User: How can an antibody grip a site that mixes charged side chains, exposed backbone and nonpolar proline rings? The target is the bacterial protein Sel1.

Target: MRVRNQSLLKEEHTMRTRKPIGTTARTGEICPDSGVWQPIGYSTTAPIAEGNRMPPYDGKAVTWKLIQYA

Starting antibody Fv: VH: QVQLKESGPGLVAPSQSLSITCTVSGFSLTSYNVNWVRQPPGKGLEWLGMIFTRGRTTYNSALKSRLSISKDNSKSQVFLKMNSLHTDDTARYYCARELDNAFDYWGQGTTLTVSS VL: DIQMTQSPASLSASVGETVTITCRASGNIIGLLAWYQQKQGKSPQLLVYYASSLADGVPSRFSGSGSGTQYSLKINSLQPEDFGSYYCQHGYSFSTTFGGGTKLEIK

This is the structural model for those sequences.
Amino acid sequence: MRVRNQSLLKEEHTMRTRKPIGTTARTGEICPDSGVWQPIGYSTTAPIAEGNRMPPYDGKAVTWKLIQYA
Amino acid sequence: QVQLKESGPGLVAPSQSLSITCTVSGFSLTSYNVNWVRQPPGKGLEWLGMIFTRGRTTYNSALKSRLSISKDNSKSQVFLKMNSLHTDDTARYYCARELDNAFDYWGQGTTLTVSS
Amino acid sequence: DIQMTQSPASLSASVGETVTITCRASGNIIGLLAWYQQKQGKSPQLLVYYASSLADGVPSRFSGSGSGTQYSLKINSLQPEDFGSYYCQHGYSFSTTFGGGTKLEIK
């Protein structure tokens, strides 16, 4: 069947495509891929699952970098 | 209207297996992780495991050998299976949606009693 | 695995009082902590996420605070509907844990 709805297309895309290591996301943005993330400028890391909003770091907005896949 | 609803057998004999279905509505299982939590009567909450949007699972390490979580995205259902039941597995079983590293919506729970 | 130590296990207080419940994590959870309220016979309800962010519809008399390994839930001016059980939960792994709970009872 040639027709795909957006839900099926999103699911297939998610299953087939991981964001590259080094991908960034700011506090408040949707986490694009499950993995271990690191705030830029810090040595701390956190495991964050796709679908969650990227958290603050100690109450402050930060940029997170994907360093390892989940 | 985000909703989750657990459905299970109610009463099961020791050594048998549990199967509980969580049916969700108002959100897609491809967009949110779902977690399973149980609560024995009069006791606290115990996390059991979760299923990621892409189908990977993680489990409470103490229970991992007996647990299996799966889902059917097209049916909006998440499944919990637990083998080799003991009377200590008597509890209310919940499924919950994950957002912001927390569980923002919970089902009403379904009670499992493990008794001969 | 990160363990959550919640205290006190039970607490008696009167309407109008201010109470504080605490959680200690066995390792740094960098503010990835949630608080839940559970009334007798009901499902848990999210109160706080990210240590200090109130969930939608939660009264402002609830507040969360803390960082690192130490976190608190404060309830100002207790109301009759605030009595019940409270749980913390860390979100700092794909394998999460709840605190042991605090039963808040009317004095």
């Amino acid at each position: 069947m040639r027709v795909r709805n957006q839900s099926l297309l999103k699911e297939e895309h998610t299953m087939r495509t991981r964001k590259p290591i080094g991908t960034t996301a700011r506090t408040g943005e949707i986490c694009p891929d499950s993995g271990v993330w690191q705030p830029i400028g810090y040595s701390t890391t956190a495991p964050i699952a796709e679908g969650n909003r990227m958290p603050p770091y100690d109450g402050k907005a930060v940029t997170w970098k994907l360093i390892q896949y989940a | 209207q985000v909703q989750l609803k657990e459905s299970g057998p109610g009463l099961v004999a020791p050594s048998q297996s549990l199967s509980i279905t969580c049916t969700v509505s108002g959100f897609s299982l491809t967009s949110y992780n779902v977690n399973w939590v149980r609560q024995p009567p009069g006791k606290g909450l115990e996390w059991l495991g979760m299923i990621f949007t892409r189908g990977r699972t993680t489990y409470n390490s103490a229970l991992k050998s007996r647990l299996s979580i799966s889902k059917d995205n097209s049916k909006s259902q998440v499944f919990l299976k637990m083998n080799s039941l003991h009377t200590d597995d008597t509890a209310r079983y919940y499924c919950a949606r994950e957002l912001d590293n927390a569980f923002d919506y919970w089902g009403q729970g379904t009670t499992l009693t493990v008794s001969s | 695995d990160i363990q959550m130590t919640q205290s006190p296990a039970s607490l008696s207080a009167s309407v109008g009082e201010t109470v504080t419940i605490t959680c200690r994590a066995s390792g740094n959870i960098i503010g990835l902590l949630a608080w839940y309220q559970q009334k007798q016979g009901k499902s848990p309800q999210l109160l706080v996420y990210y240590a200090s962010s109130l969930a939608d519809g939660v009264p402002s008399r609830f507040s969360g605070s803390g960082s690192g390994t130490q976190y608190s839930l404060k309830i100002n001016s207790l109301q009759p509907e605030d009595f019940g059980s409270y749980y913390c939960q860390h979100g700092y792994s794909f394998s999460t844990t709840f605190g042991g709970g605090t039963k808040l009872e009317i004095k």

Reply: It needs partners for the polar groups it buries and close packing against the rest. All binding effects described here, like the structures, are computed by a model rather than measured. Numbering runs sequentially along each chain, and each candidate is compared with the parent, the best design so far.

User: What about serine in place of heavy-chain Arg54, with isoleucine in place of light-chain Leu32?

Reply: The pair is predicted to weaken binding. In the parent, the arginine forms a salt bridge with target Asp33 and hydrogen-bonds to the Thr17 backbone, while the leucine rests on target Pro55. The candidate cannot be placed reliably, and neither change can be singled out.

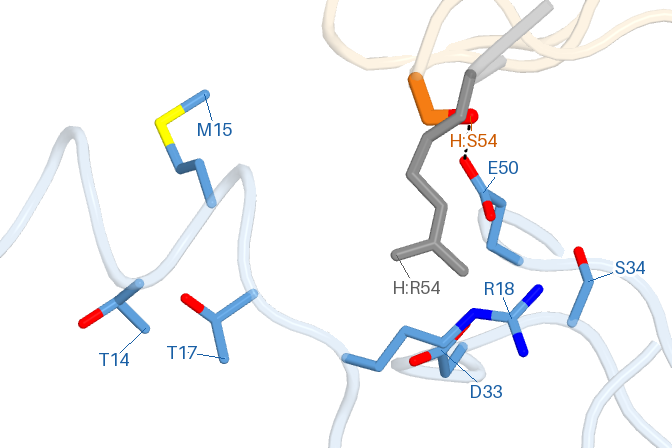
Serine (orange) in place of heavy-chain Arg54 (gray), near target Thr17, Arg18 and Asp33 (blue). In every panel, a dashed line is a polar contact in that particular model; the text counts only contacts that most of the models share.

User: Phenylalanine in place of light-chain Tyr92, and leucine in place of light-chain Phe94?

Reply: This comes out behind in the prediction. Without its hydroxyl, position 92 loses a hydrogen bond to the target's Thr45 backbone. Leucine keeps target Pro47 and Ala49 but gives up Gly35, Ile48 and Ala70.

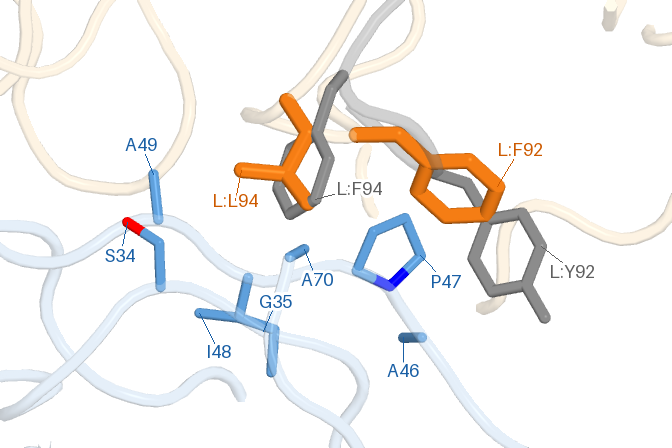
Phenylalanine and leucine in place of light-chain Tyr92 and Phe94, near target Pro47 and Ala49.

User: Leucine in place of heavy-chain Arg54?

Reply: Predicted binding weakens greatly, with no dependable pose. Leucine's side chain offers neither charge nor hydrogen bonds, so losing the links to target Asp33 and Thr17 probably contributes.

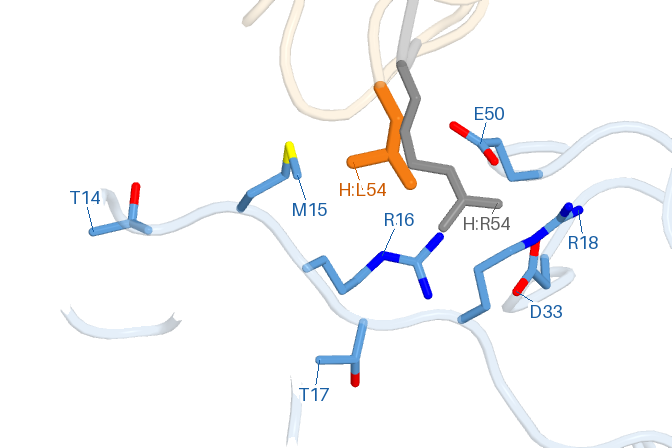
Leucine in place of heavy-chain Arg54, near target Thr17 and Asp33.

User: Tryptophan in place of heavy-chain Asn33, plus aspartate in place of heavy-chain Arg54?

Reply: It falls far behind in the prediction, and its docking is uncertain. Tryptophan may crowd target Ala49, Glu50 and Asn52, which the asparagine only grazes, while aspartate may repel target Asp33.

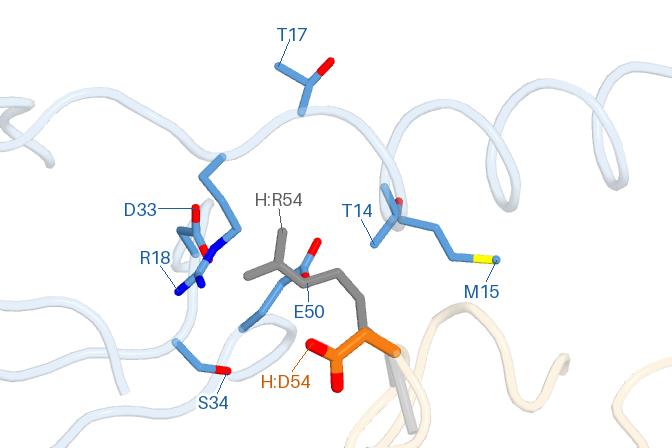
Aspartate in place of heavy-chain Arg54, overlaid on the parent's pose near target Arg18 and Asp33.

User: Phenylalanine in place of heavy-chain Arg56, with leucine in place of light-chain Ser93?

Reply: These changes are predicted to weaken binding. Phenylalanine gains packing against target Ala70, while leucine, like serine, only brushes target Pro47. Elsewhere, heavy-chain Glu98 and Asn101 each lose a contact with target Asn52, which may outweigh the gains.

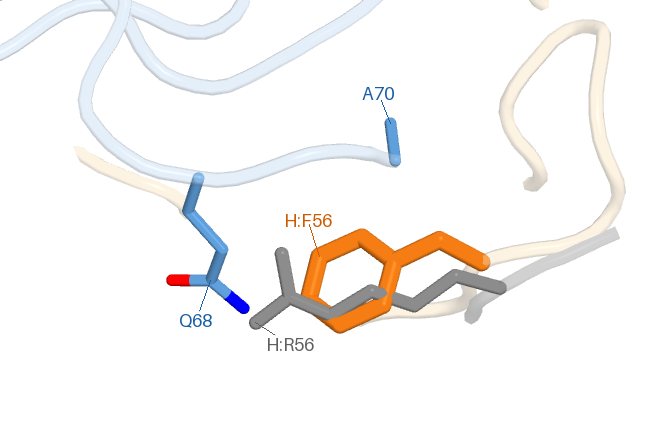
Phenylalanine in place of heavy-chain Arg56, near target Gln68 and Ala70, with the parent overlaid on the new pose.

User: Asparagine in place of light-chain Ile30, and tyrosine in place of light-chain Leu32?

Reply: The prediction puts this far behind, without a trustworthy pose. The original side chains lie against target Tyr57 and Pro55, respectively. Added polarity at one or bulk at the other could spoil that nonpolar fit.

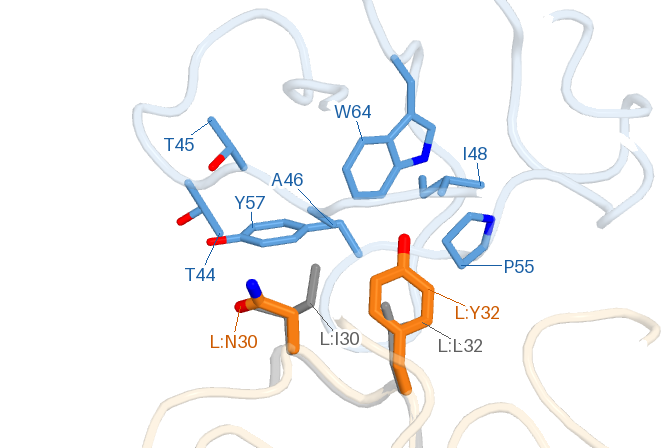
Asparagine and tyrosine in place of light-chain Ile30 and Leu32, overlaid on the parent's pose near target Pro55 and Tyr57.

User: What does tyrosine in place of heavy-chain Asn33 do?

Reply: It is predicted to weaken binding sharply, leaving the placement unresolved. Asparagine makes only glancing contact here, so there is probably too little room for a ring.

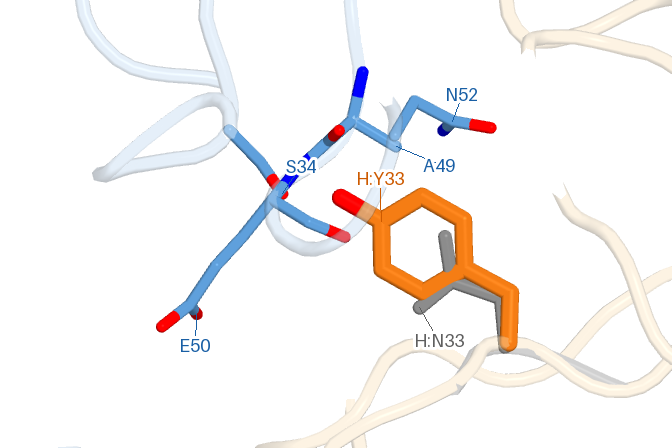
Tyrosine in place of heavy-chain Asn33, overlaid on the parent's pose near target Glu50 and Asn52.

User: Asparagine in place of heavy-chain Thr53, with lysine in place of light-chain Tyr50?

Reply: This comes out far behind in the prediction, with no reliable complex. The threonine hydrogen-bonds to target Glu50; the tyrosine bonds to the target's Arg53 backbone and covers Pro55 and Pro56. Lysine would remove that flat ring and bring positive charge near an arginine, though either change could be responsible.

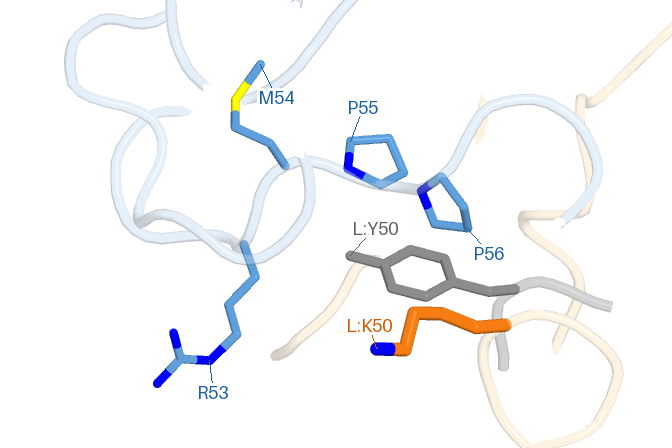
Lysine in place of light-chain Tyr50, near target Arg53, Pro55 and Pro56.

User: Glutamine in place of heavy-chain Glu98, and asparagine in place of light-chain Ile30?

Reply: Predicted binding is much weaker. The glutamate's hydrogen bond to target Asn52 and the isoleucine's contact with target Tyr57 are both at stake, but the pose is too uncertain to show what survives.

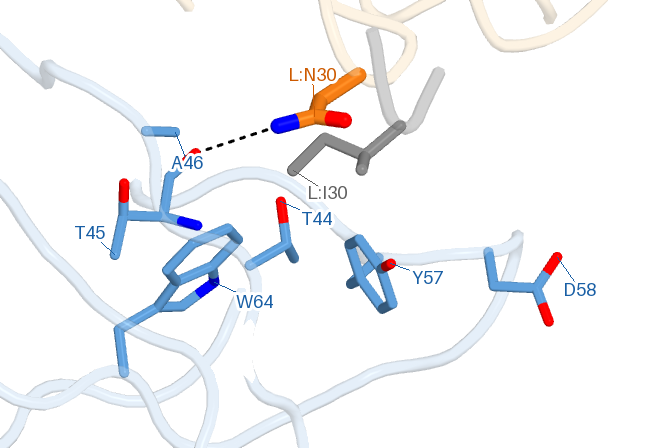
Asparagine in place of light-chain Ile30, near target Thr44 and Tyr57.

User: Proline in place of heavy-chain Arg54?

Reply: It comes out behind in the prediction. Proline merely skims target Ser34, giving up the Asp33 salt bridge. Heavy-chain Thr53 and Asn101 also lose hydrogen bonds to target Glu50 and Asn52, suggesting that the disturbance spreads.

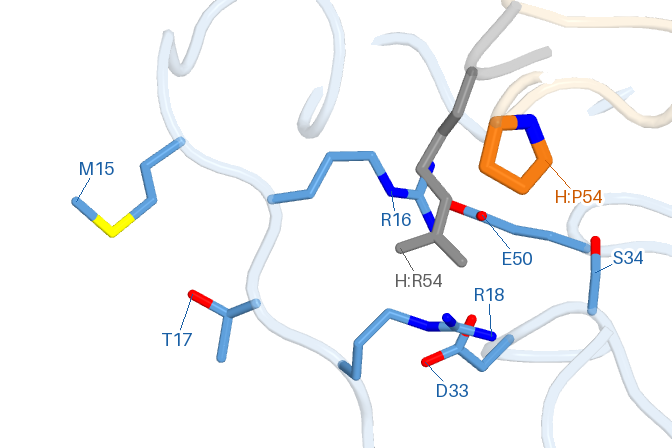
Proline in place of heavy-chain Arg54, near target Asp33, Ser34 and Glu50.

User: Asparagine in place of heavy-chain Phe52?

Reply: That is predicted to weaken binding. The ring sits against target Ser34 and Ala49, whereas asparagine hardly reaches the surface. Heavy-chain Arg56 gains a salt bridge to target Asp33 but nears positively charged Arg18, and apparently cannot compensate.

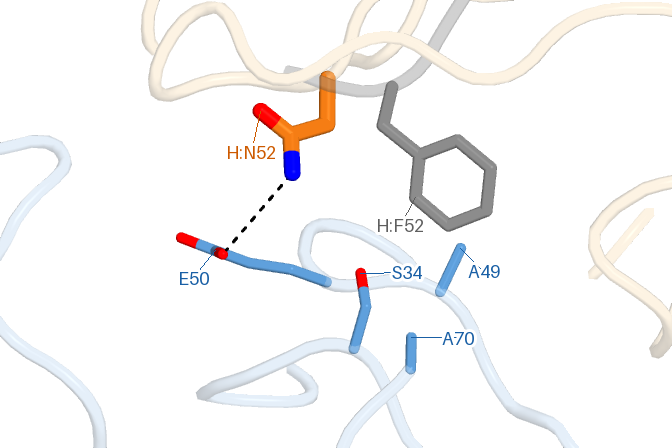
Asparagine in place of heavy-chain Phe52, near target Ser34 and Ala49.

User: Glycine in place of heavy-chain Asn33, plus asparagine in place of light-chain Ile30?

Reply: The candidate lands far behind in the prediction, with no settled pose. Every pairing with this light-chain asparagine so far fares badly, suggesting that target Tyr57 prefers a nonpolar neighbor, although none isolates the change.

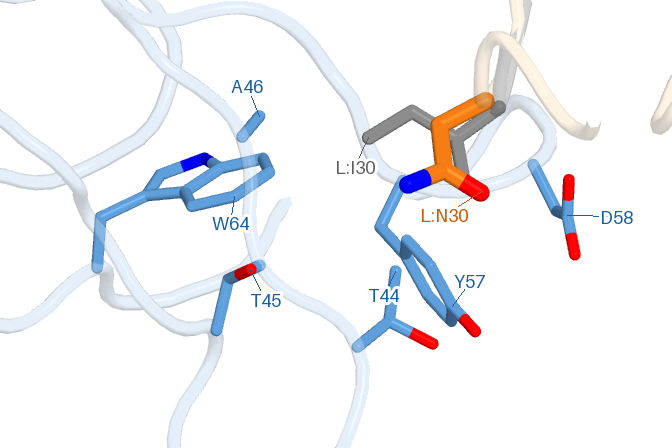
Asparagine in place of light-chain Ile30, overlaid on the parent's pose near target Tyr57.

User: Tyrosine in place of light-chain Gly91?

Reply: Binding is predicted to weaken. Glycine has no steady contact, and tyrosine only brushes target Pro47 and Ala49. Neighboring light-chain Tyr92 loses its hold on target Thr45, Ala46 and Pro47, perhaps displaced by the new side chain.

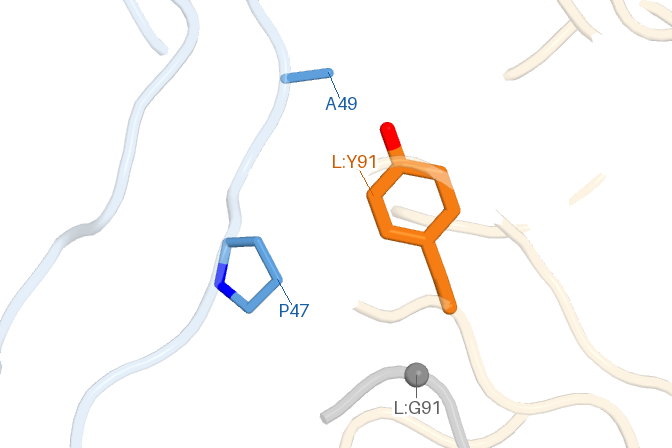
Tyrosine in place of light-chain Gly91, near target Pro47 and Ala49.

User: Isoleucine in place of light-chain Tyr92?

Reply: It comes out behind in the prediction, so the starting design remains the parent. Isoleucine loses the bond to the target's Thr45 backbone and the packing against Ala46, and scarcely meets Pro47. Hydrophobicity alone seems insufficient here.

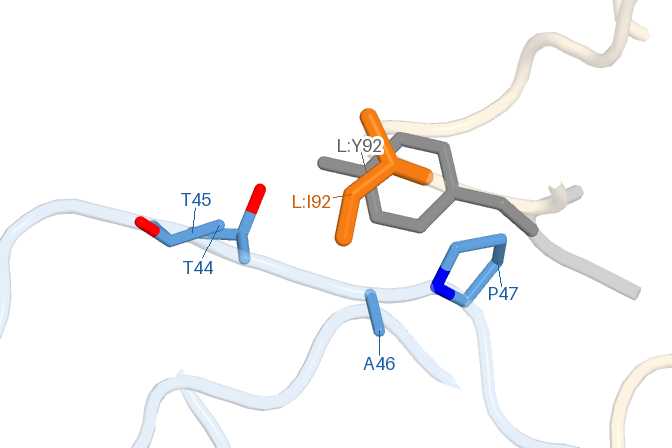
Isoleucine in place of light-chain Tyr92, near target Thr45, Ala46 and Pro47.

User: Glutamine in place of heavy-chain Asn101, with phenylalanine in place of light-chain Gly91?

Reply: Together they are predicted to strengthen binding, and this candidate becomes the parent. Glutamine, one carbon longer, keeps the backbone hydrogen bond to target Asn52, adds one to the Arg53 backbone, and packs against Asn52 and Pro55. Phenylalanine only grazes target Pro47 but, unlike tyrosine there, leaves light-chain Tyr92's contacts intact. The contacts point toward glutamine, yet the credit cannot be divided.

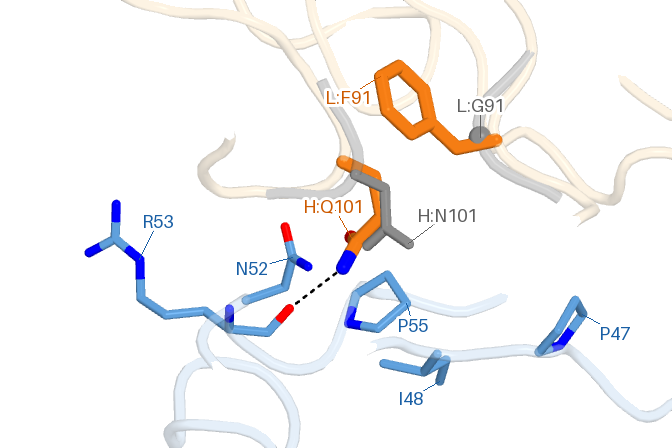
Glutamine in place of heavy-chain Asn101 and phenylalanine in place of light-chain Gly91, near target Pro47, Asn52 and Arg53.

User: Arginine in place of heavy-chain Leu99?

Reply: This comes out ahead of the new parent in the prediction and is kept. Leucine lightly touches target Gly51, Asn52 and Arg53, whereas arginine hydrogen-bonds to the Gly51 backbone. That bond seems to outweigh the like charge of nearby target Arg53 and the loss of heavy-chain Gln101's contact with target Pro55.

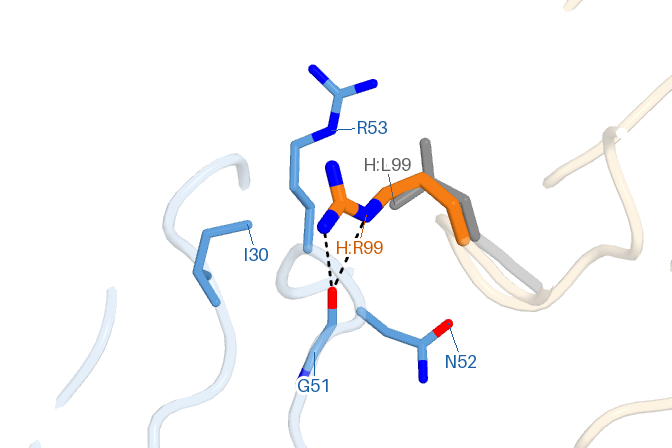
Arginine in place of heavy-chain Leu99, near target Gly51 and Arg53.

User: Which design is best overall, and what does this target want?

Reply: The design carrying heavy-chain Arg99 and Gln101 and light-chain Phe91 comes out far ahead of the start in the prediction, with a confidently modelled interface.

Its sequence: VH: QVQLKESGPGLVAPSQSLSITCTVSGFSLTSYNVNWVRQPPGKGLEWLGMIFTRGRTTYNSALKSRLSISKDNSKSQVFLKMNSLHTDDTARYYCARERDQAFDYWGQGTTLTVSS VL: DIQMTQSPASLSASVGETVTITCRASGNIIGLLAWYQQKQGKSPQLLVYYASSLADGVPSRFSGSGSGTQYSLKINSLQPEDFGSYYCQHFYSFSTTFGGGTKLEIK

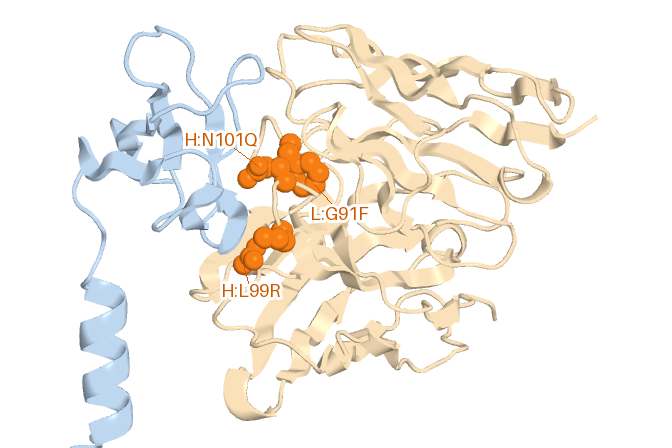
The final complex, with the target pale blue, the binder pale orange and the changed side chains as orange spheres.

The predictions favor a polar heavy-chain loop, Glu98 through Gln101, that hydrogen-bonds along target Gly51 to Arg53, often to backbone, with heavy-chain Asp100 pairing with target Arg53. They also favor heavy-chain Arg54's positive charge at target Asp33, heavy-chain Thr53's hydrogen bonding to target Glu50, and heavy-chain Phe52's ring against target Ser34.

Packing comes largely from the other chain: nonpolar light-chain Ile30 and Leu32 against target Tyr57 and Pro55, and aromatic light-chain Tyr50, Tyr92 and Phe94 over the target's prolines, with both tyrosines also bonding to backbone. The predictions argue against trimming those rings, removing the charge at heavy-chain position 54, or putting a bulky ring at heavy-chain position 33, and, less certainly, against a polar residue at light-chain position 30.